Editing a nanobody against an anti-sigma factor antagonist

The target is the anti-sigma factor antagonist from Chlamydiota.

Target sequence: MALMEGAIEISEEQEHGILIFHIKGRLDAISSPKAEKKIFEKINDGHYKLLMDFSEVSYLSSAGMRMLLSTSKKLKAFSGKLVLCCVTPNVMDVLKMSGFDHVLEITTSKELALSAFH

Starting nanobody, numbered sequentially along its chain: DVQLVESGGGLVQPGGSLRLSCAASGFTRGVDLMGWFRQAPGKEREFIGSILGFLFLEFYAVSEKGRFTISRDNSKNTLYLQMNSLRPEDTAVYYCAAIEFGGGGFLSLYWGQGTLVTVSS

Computed backbone of the complex, before any changes:
């Protein structure tokens, strides 16, 4: 019996030259590659300042963590930047235990995240 | 059933040292990632540090670097926290946490019941 992972919803907006992704749901082994594809298409289109709003991300798997690292690495290759904001406590615990808060820039609010691009 | 049991807490004077232990049992795949958190009264849970697997990688909160050392005894499946140069602000309940990776990209985060550390004259 296969376990079904939850669907994710990604919406986007731009503010001051920063592309903002609003992610809702679970970043698991099924959804993370789909999210990566959408994000990488925008980077290939020239969007190098990316903000991910994690306020509605309920779960982050090892596949989701790999997607975050690959996105960060790709942006750095174009002299761009990835910032996460509004990470929920349970997801933050996973990021901290895994050491990802040392390699990702994470802020508590959208406003702080937007200011990190200055 | 998965269990994390902390021990070693107690009363200690400022400048003193304590060693906390966390015994892990009931995991079906073994535990690849273990760590320590703490929670002072009226504050949010704070990450201290973690250790990944048998092989190598330790991660610490920046503020605790140098005073606290995490280690693991694989033969006893036990995580340790050595705390040196303790200060009154280190007073908290100290929690062990463990991540068990499942198939399909799932992971489960488990918590112990906590052990109280009081740093006071």
């Amino acid at each position: 019996m296969a376990l079904m992972e939850g669907a994710i919803e990604i919406s986007e907006e731009q503010e001051h030259g920063i592309l903002i992704f609003h992610i809702k749901g679970r970043l698991d082994a099924i959804s993370s590659p789909k999210a990566e594809k959408k994000i990488f298409e925008k980077i290939n289109d020239g969007h190098y300042k990316l903000l991910m709003d994690f306020s509605e991300v309920s779960y982050l798997s090892s596949a989701g963590m790999r997607m975050l690292l690959s996105t960060s690495k790709k942006l750095k290759a174009f002299s761009g930047k990835l910032v996460l904001c509004c990470v929920t406590p349970n997801v933050m615990d996973v990021l901290k235990m895994s050491g990802f808060d040392h390699v990702l820039e994470i802020t508590t609010s959208k406003e702080l995240a937007l200011s990190a691009f200055h | 059933d998965v269990q994390l049991v902390e021990s070693g807490g107690g009363l200690v004077q400022p400048g003193g040292s304590l060693r906390l232990s966390c015994a892990a049992s009931g995991f079906t795949r073994g535990v690849d990632l273990m760590g320590w958190f703490r929670q002072a009264p009226g504050k949010e849970r704070e990450f201290i540090g973690s250790i990944l697997g048998f092989l190598f990688l330790e991660f610490y909160a920046v503020s605790e670097k140098g005073r606290f050392t995490i280690s693991r005894d694989n033969s006893k499946n036990t995580l340790y926290l050595q705390m040196n140069s303790l200060r009154p602000e280190d007073t908290a309940v100290y929690y062990c946490a463990a991540i068990e990776f499942g198939g399909g990209g799932f992971l489960s985060l488990y918590w112990g019941q906590g052990t109280l550390v009081t740093v006071s004259s």

All structures and binding effects described here are computed predictions, not laboratory measurements.

1. Do the binder edits phenylalanine 59 to methionine, glycine 105 to tyrosine and leucine 107 to tyrosine compromise binding? Result: No, predicted binding is far stronger, and this mutant becomes the reference. The starting design has no reliable placement on the target, whereas here Met59 in CDR2 rests against target Phe100 and Val103. In CDR3, Tyr105 lies against target Arg26, while Tyr107 meets target Tyr59, Leu60, Asn90 and Val94 and hydrogen bonds to the Leu60 backbone. Both loops plausibly help seat the binder, but no single edit can take the credit.

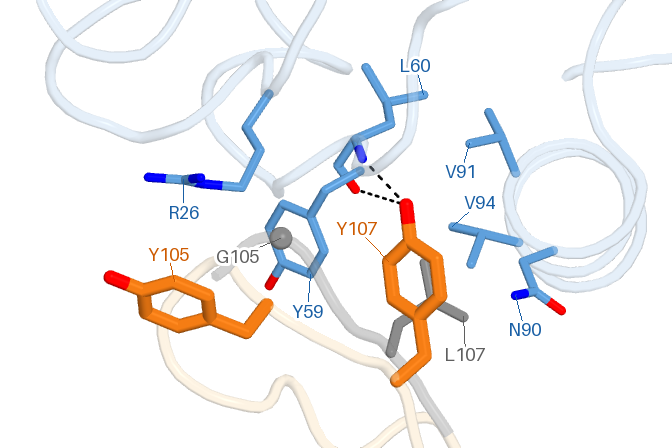
Leucine 107 to tyrosine and glycine 105 to tyrosine, with the old binder overlaid on the new pose: old side chains gray, new ones orange, and target residues including Arg26, Tyr59 and Val94 blue. These views use one predicted model apiece and draw its polar contacts as dashes; only those that persist from model to model count as bonds in the text.

2. What affinity change is expected from leucine 55 to glutamate, tyrosine 105 to leucine and tyrosine 107 to serine? Result: A predicted decrease, so the reference stays. Glu55 in CDR2 adds a salt bridge to the existing contact with target Arg66, and Leu105 meets target Arg26 through a backbone hydrogen bond instead of packing. The small Ser107 only grazes target Tyr59 and Val94, and binder Phe54 leaves target Met65. The lost packing may outweigh the new contacts.

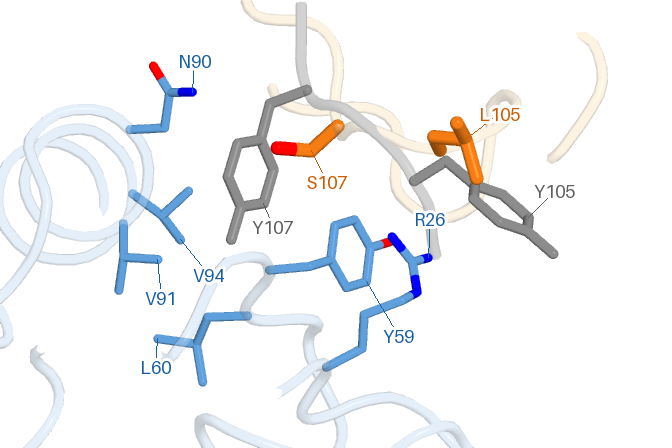
Tyrosine 107 to serine and tyrosine 105 to leucine, beside target Arg26, Tyr59 and Val94.

3. Can serine 50 to valine, phenylalanine 54 to valine and isoleucine 99 to tyrosine be regarded as beneficial? Result: No, they are predicted to be highly detrimental and are dropped. In the reference, Ser50 hydrogen bonds to the backbone of target Ser98, Phe54 covers target Ser62 and Met65, and Ile99 sits against target Val94 and Met97. The mutant cannot be placed with confidence. A missing hydroxyl, a missing ring or crowding by the tyrosine could each contribute.

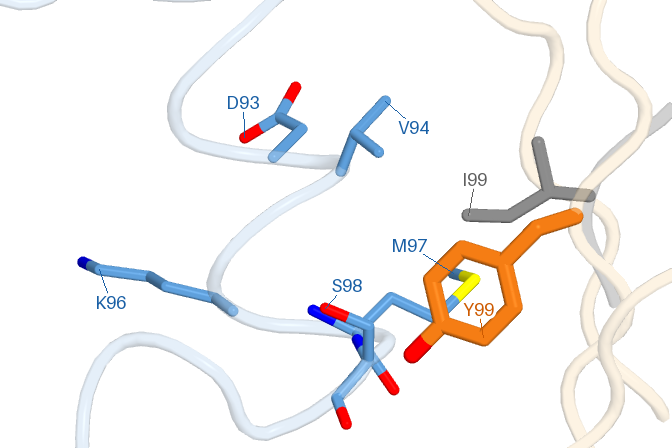
Isoleucine 99 to tyrosine, overlaid on the earlier pose near target Val94 and Met97.

4. If we change leucine 52 to isoleucine, does the binder hold the target any differently? Result: Yes, it is predicted to hold better, and this mutant becomes the reference. Leu52 in CDR2 touches only target Phe100, while Ile52 reaches target Ser98 too. Binder Leu55 also settles against that Phe100. The residue's size and hydrophobic character are unchanged, so moving its branch nearer the backbone probably improves the fit.

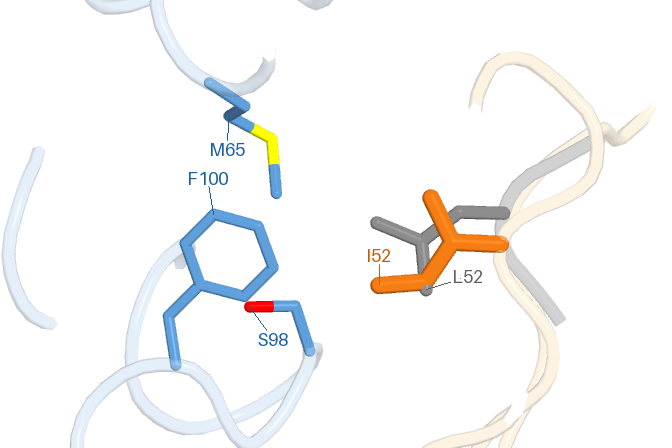
Leucine 52 to isoleucine, with target Met65, Ser98 and Phe100.

5. If the reference acquires glycine 102 to leucine, tyrosine 105 to valine and tyrosine 107 to leucine, which way does binding move? Result: Downward, by prediction, so the edits are set aside. Leu102 finds no lasting contact, and Val105 shifts from target Arg26 to Tyr59. Leu107 keeps neither the tyrosine's contacts with target Tyr59, Asn90 and Val94 nor its hydrogen bond to the Asn90 backbone. Together, these aliphatic residues seem to leave CDR3 less well attached.

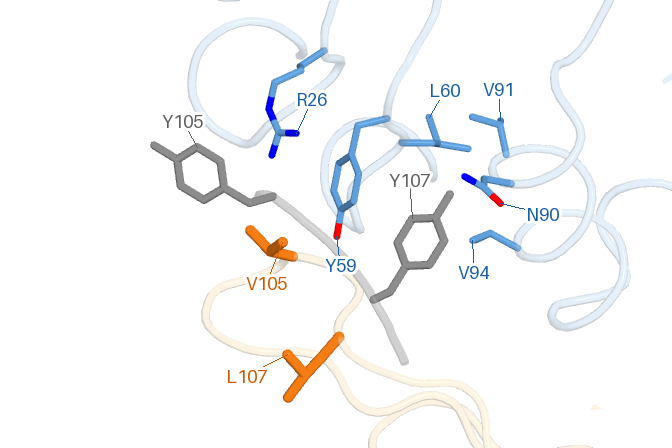
Tyrosine 107 to leucine and tyrosine 105 to valine, near target Arg26, Tyr59 and Asn90.

6. What is the binding outcome of alanine 97 to phenylalanine with alanine 98 to aspartate? Result: Predicted binding is impaired, and the reference stands. At the base of CDR3, Phe97 touches target Met97 as the alanine does, while Asp98 loses a faint contact with it. Binder Ile99 also comes away from target Val94. The added bulk and charge find no new partner and may disturb how the loop sits.

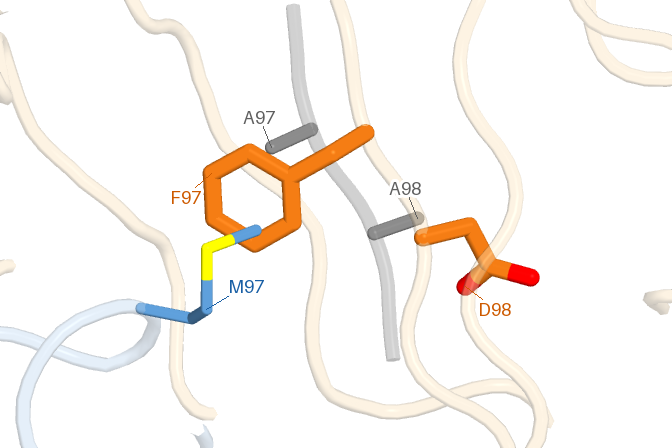
Alanine 97 to phenylalanine and alanine 98 to aspartate, beside target Met97.

7. Do leucine 33 to aspartate and serine 50 to phenylalanine compromise binding? Result: Yes, predicted binding suffers severely, and neither edit is kept. Leu33 in CDR1 and Ser50 in CDR2 both lie against target Ser98 in the reference, and the mutant has no dependable pose. Burying a charge is generally costly, and a phenyl ring needs more room than serine while offering no hydrogen bond. Either could spoil this close fit.

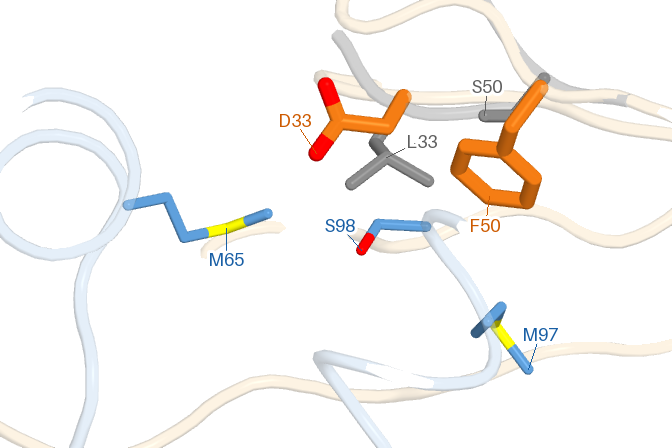
Leucine 33 to aspartate and serine 50 to phenylalanine, overlaid on the earlier pose with target Met65, Met97 and Ser98.

8. What affinity change is expected from glycine 104 to tryptophan and phenylalanine 106 to threonine? Result: None to speak of is predicted, so the reference stays. Trp104 gives up the glycine's backbone hydrogen bond to target Arg26 and finds no stable partner. Thr106 brushes target Tyr59 as the phenylalanine does, and binder Tyr105 gains contact there. Neither edited side chain appears to bear much of the interface.

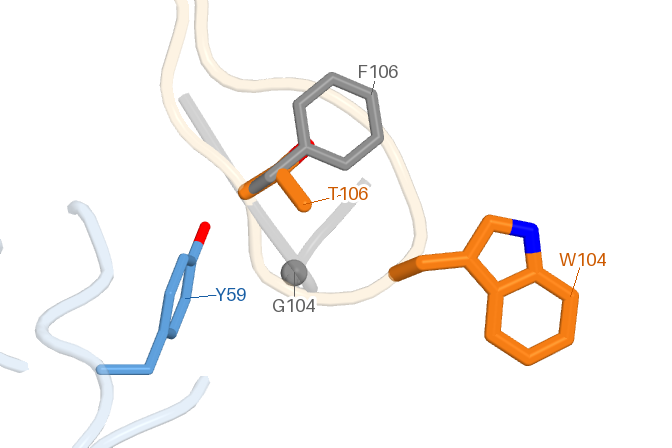
Glycine 104 to tryptophan and phenylalanine 106 to threonine near target Tyr59, with the old binder overlaid on the new pose.

9. Can leucine 55 to threonine with tyrosine 107 to lysine be regarded as beneficial? Result: No, the pair is predicted to be very harmful and is discarded. In the reference, Leu55 spans target Arg66 and Phe100, and Tyr107 meets target Tyr59, Asn90 and Val94. No trustworthy pose remains to explain the loss. Threonine may offer too little nonpolar surface, or lysine's positive charge may suit its surroundings poorly.

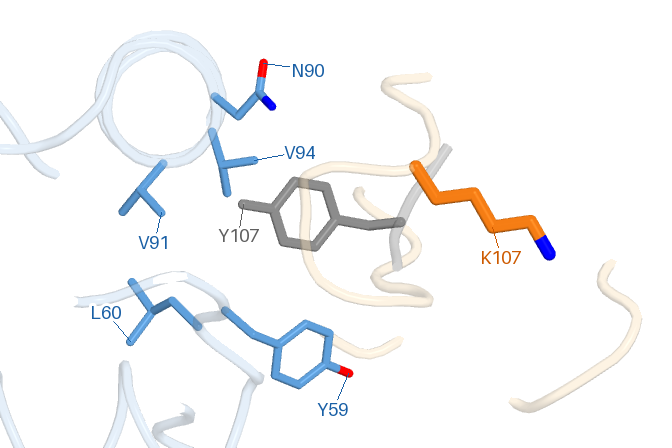
Tyrosine 107 to lysine, with target Tyr59, Asn90 and Val94.

10. If we change phenylalanine 106 to glycine, does the binder hold on any differently? Result: Not really; the modelled hold is about the same, and the reference is retained. With or without its ring, this CDR3 residue only skims target Tyr59. Removing the whole side chain at so little cost suggests that it contributes little.

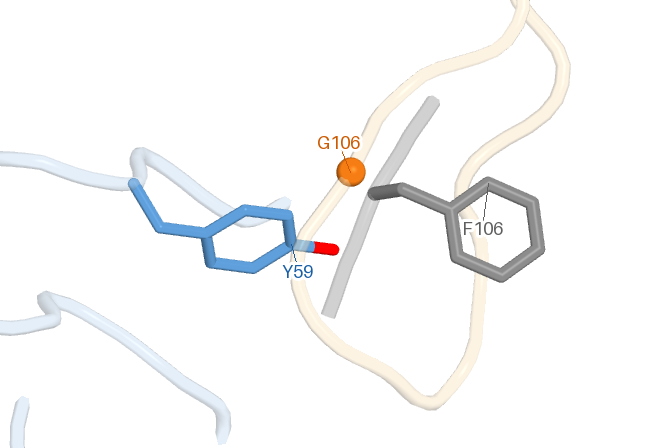
Phenylalanine 106 to glycine, beside target Tyr59.

11. If the reference acquires leucine 33 to isoleucine, methionine 59 to phenylalanine and glycine 104 to proline, which way does binding move? Result: Sharply downward in the prediction, so this mutant is dropped. Ile33 adds a contact with target Met65, and Phe59 adds target Leu69 to Phe100 and Val103. The backbone hydrogen bond at binder position 104 moves from target Arg26 to Tyr59, and Tyr107 loses its packing against target Asn90. These contacts do not explain so large a fall, though a rigid ring at 59 or a proline-constrained loop might introduce strain.

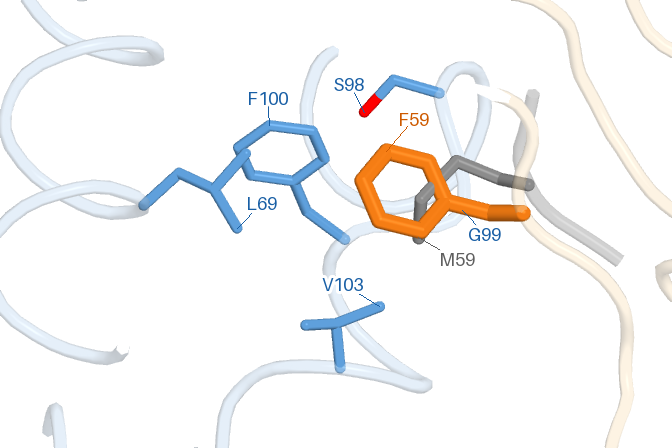
Methionine 59 to phenylalanine, with target Leu69, Phe100 and Val103.

12. What is the binding outcome of phenylalanine 101 to aspartate, glycine 104 to serine and leucine 109 to isoleucine? Result: Computed binding is weaker, and the reference stands. Asp101 loses the ring's contact with target Ser61, Ile109 keeps target Met97 but leaves Asp93, and Ser104 preserves the backbone bond to target Arg26. Binder Phe54, Leu55 and Ala97 come away from target Met65, Phe100 and Met97, respectively. A new hydrogen bond from binder Asp32 to target Ser62 apparently cannot offset this widespread loosening.

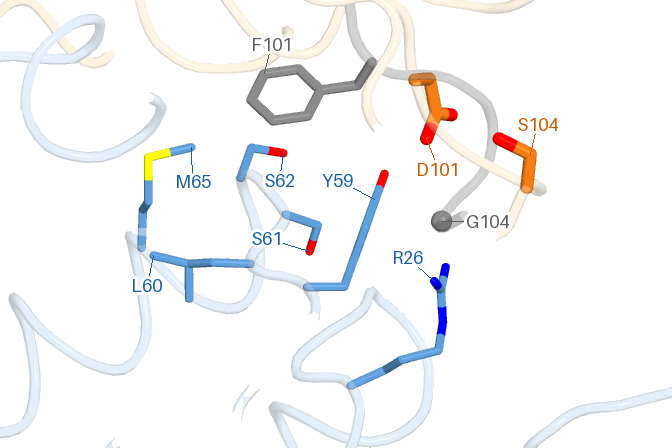
Phenylalanine 101 to aspartate and glycine 104 to serine, near target Arg26, Tyr59 and Ser61.

13. Does phenylalanine 54 to methionine compromise binding? Result: Yes, predicted binding falls, so phenylalanine stays. Phe54 covers Ser62 and Met65 on a target helix, whereas Met54 retains only Ser62. Binder Leu57 replaces Leu55 against target Phe100, and binder Asp32 gains a hydrogen bond to target Ser62. This lone edit suggests that the site needs more than hydrophobicity, and that a broad ring fits better than a flexible chain.

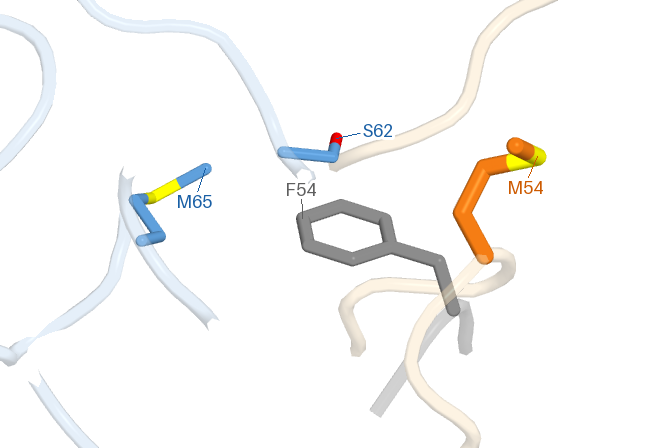
Phenylalanine 54 to methionine, with target Ser62 and Met65.

14. What affinity change is expected from isoleucine 99 to asparagine and tyrosine 105 to glutamate? Result: Essentially none is predicted, and the edits are not carried forward. Asn99 loses target Val94 and scarcely reaches Met97. Glu105 trades target Arg26 for packing and a hydrogen bond with target Tyr59, while binder Phe101 and Gly104 move onto target Ser62. CDR3 seems able to rearrange, with new polar contacts perhaps compensating for lost packing.

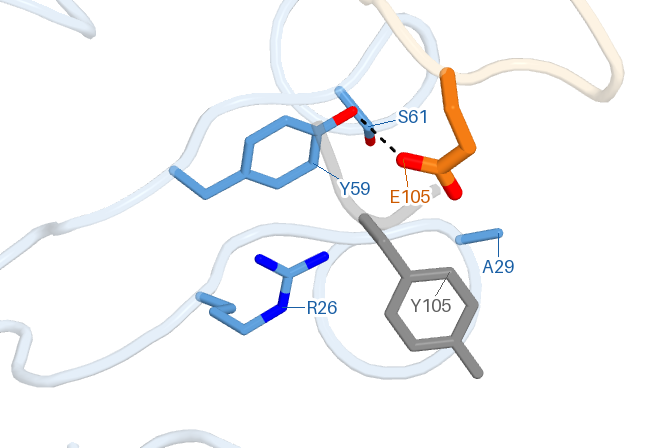
Tyrosine 105 to glutamate near target Arg26, Tyr59 and Ser61, with the old binder overlaid on the new pose.

15. Can isoleucine 52 to tyrosine be regarded as beneficial? Result: No, it is predicted to be strongly detrimental, and isoleucine stays. Ile52 fits against target Ser98 and Phe100, but with tyrosine the binder has no convincing placement. The long ring and its polar tip probably cannot be accommodated where a compact, nonpolar side chain sits.

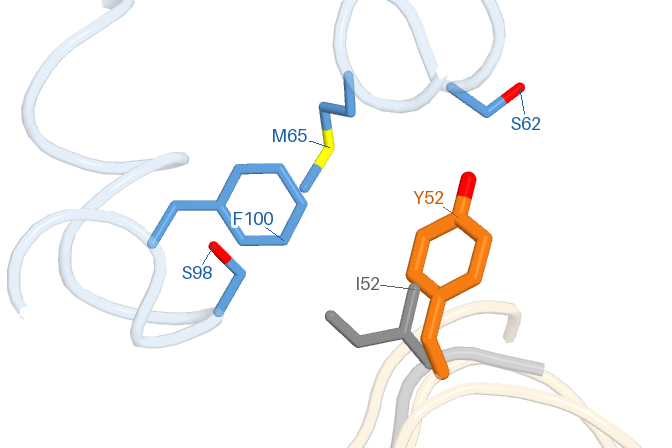
Isoleucine 52 to tyrosine, overlaid on the earlier pose with target Met65, Ser98 and Phe100.

16. If we change isoleucine 52 to glycine, does the binder hold on any differently? Result: Yes, its predicted hold is far weaker, and the edit is rejected. Gly52 loses target Ser98 and Phe100, and the binder shifts. Its framework residue Phe47 leaves target Ser98, Gly99 and His102 for Lys96, while its Phe37 and Arg45 meet target Asp93, the latter through a salt bridge. Position 52 appears to anchor the pose, needing enough bulk to fill its space without overfilling it.

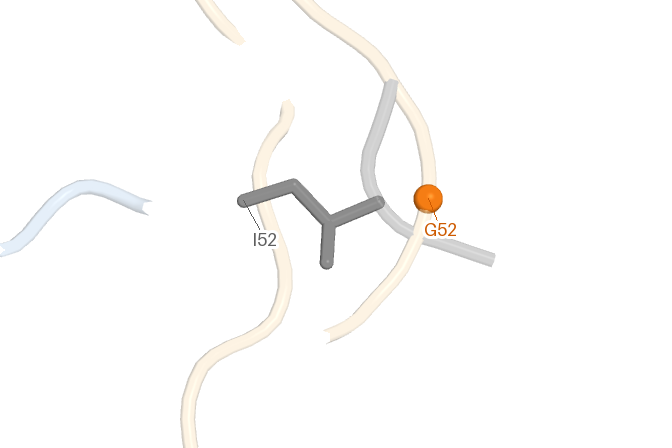
Isoleucine 52 to glycine, with the old binder overlaid on the new pose and no target residue close enough to draw.

17. If the reference acquires tyrosine 107 to glutamate, which way does binding move? Result: Probably nowhere; the prediction stays about level, and the reference remains. Glu107 still lies against target Tyr59 and Val94 but loses Asn90, and binder Tyr105 leaves target Arg26. Binder Met59 gains target Gly99, and binder Phe101 gains target Ser62. A ring at 107 thus seems dispensable, so the earlier losses involving this position cannot simply be blamed on removing it.

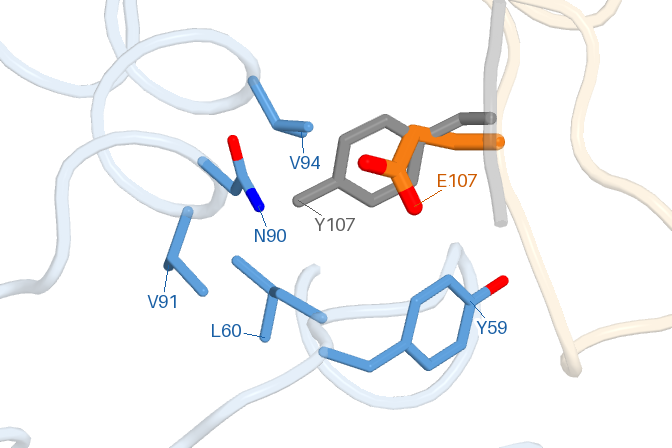
Tyrosine 107 to glutamate, with target Tyr59, Asn90 and Val94.

18. What is the binding outcome of leucine 33 to isoleucine with isoleucine 99 to leucine? Result: Predicted binding improves, and this mutant becomes the reference. Ile33 keeps target Ser98 and adds Met65 and Met97, while Leu99 preserves the contacts with target Val94 and Met97. Binder Phe101 gains target Ser62 and Val94, and the Phe54 backbone bonds to target Arg66, although Tyr107 leaves target Tyr59 and Trp111 leaves target Met97. Altered branching plausibly tightens the nonpolar fit, but neither edit is tested alone. Since Ile33 also appears in mutant 11, that loss more likely involves its companion edits.

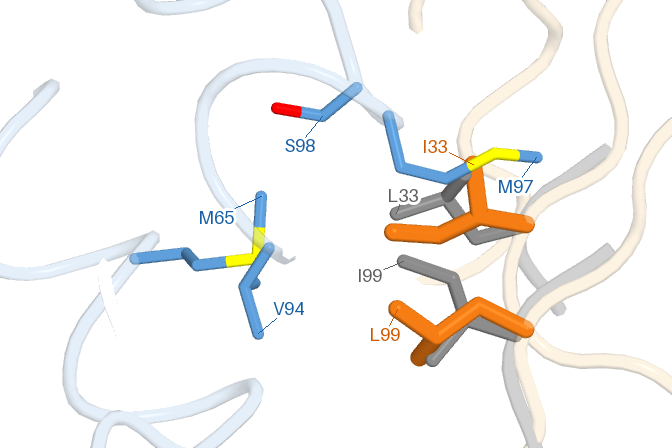
Leucine 33 to isoleucine and isoleucine 99 to leucine, with target Met65, Val94, Met97 and Ser98.

19. Does glutamate 100 to methionine compromise binding? Result: No, it strengthens predicted binding and is kept. Neither side chain at this CDR3 position makes a persistent contact with the target, so the contacts do not explain the gain. Removing a negative charge could influence the loop's shape or electrostatics, but that is conjecture.

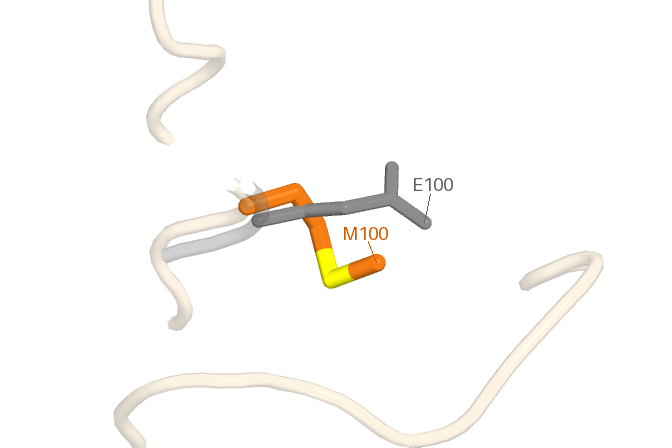
Glutamate 100 to methionine, with no target residue close enough to draw.

Mutant 19 is the best design overall, with a confidently modelled interface and far better predicted binding than the start. It carries Ile33, Ile52, Met59, Leu99, Met100, Tyr105 and Tyr107.

Final sequence: DVQLVESGGGLVQPGGSLRLSCAASGFTRGVDIMGWFRQAPGKEREFIGSIIGFLFLEMYAVSEKGRFTISRDNSKNTLYLQMNSLRPEDTAVYYCAALMFGGGYFYSLYWGQGTLVTVSS

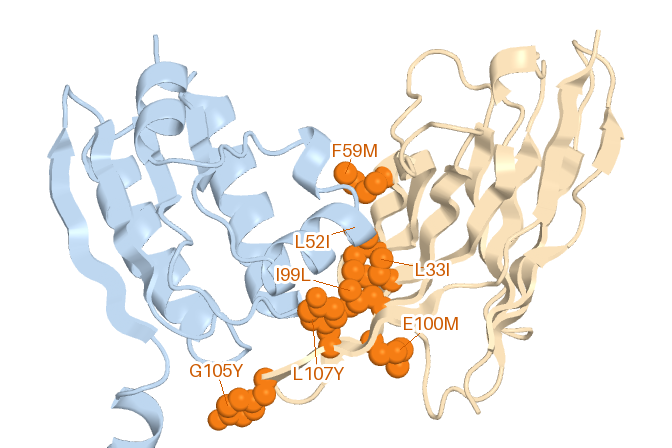
The final complex, with the target pale blue, the binder pale orange and side chains that differ from the start as orange spheres.

The predictions favor a closely fitted, mostly nonpolar surface over target Met65, Val94, Met97, Ser98 and Phe100. On the binder, that means compact branched residues at 33, 52 and 99, with isoleucine the best of those tried at 52, and a small hydrogen bond donor at 50 for the target Ser98 backbone. They also favor phenylalanine at 54 against target Met65, leucine at 55 across target Arg66 and Phe100, and methionine at 59 against target Phe100 and Val103. Binder Phe37, Ala97 and Leu109 gather around target Met97, while binder Phe47 and Phe101 extend the contact. Among these positions, only the preferences at 52 and 54 rest on single edits.

The outer part of CDR3 is more forgiving. Tyr105 and Tyr107 reach target Arg26 and Asn90, respectively, yet mutants with glutamate at either position hold level, and position 106 needs no side chain. Methionine is favored over glutamate at 100, without a steady contact to account for it. The predictions argue against tyrosine or glycine at 52 and methionine at 54. Less certainly, because the edits come in groups, they argue against charge at 33, 98 or 101, extra bulk at 50 or 97, rings at 59 or 99, proline at 104, and threonine at 55 paired with lysine at 107.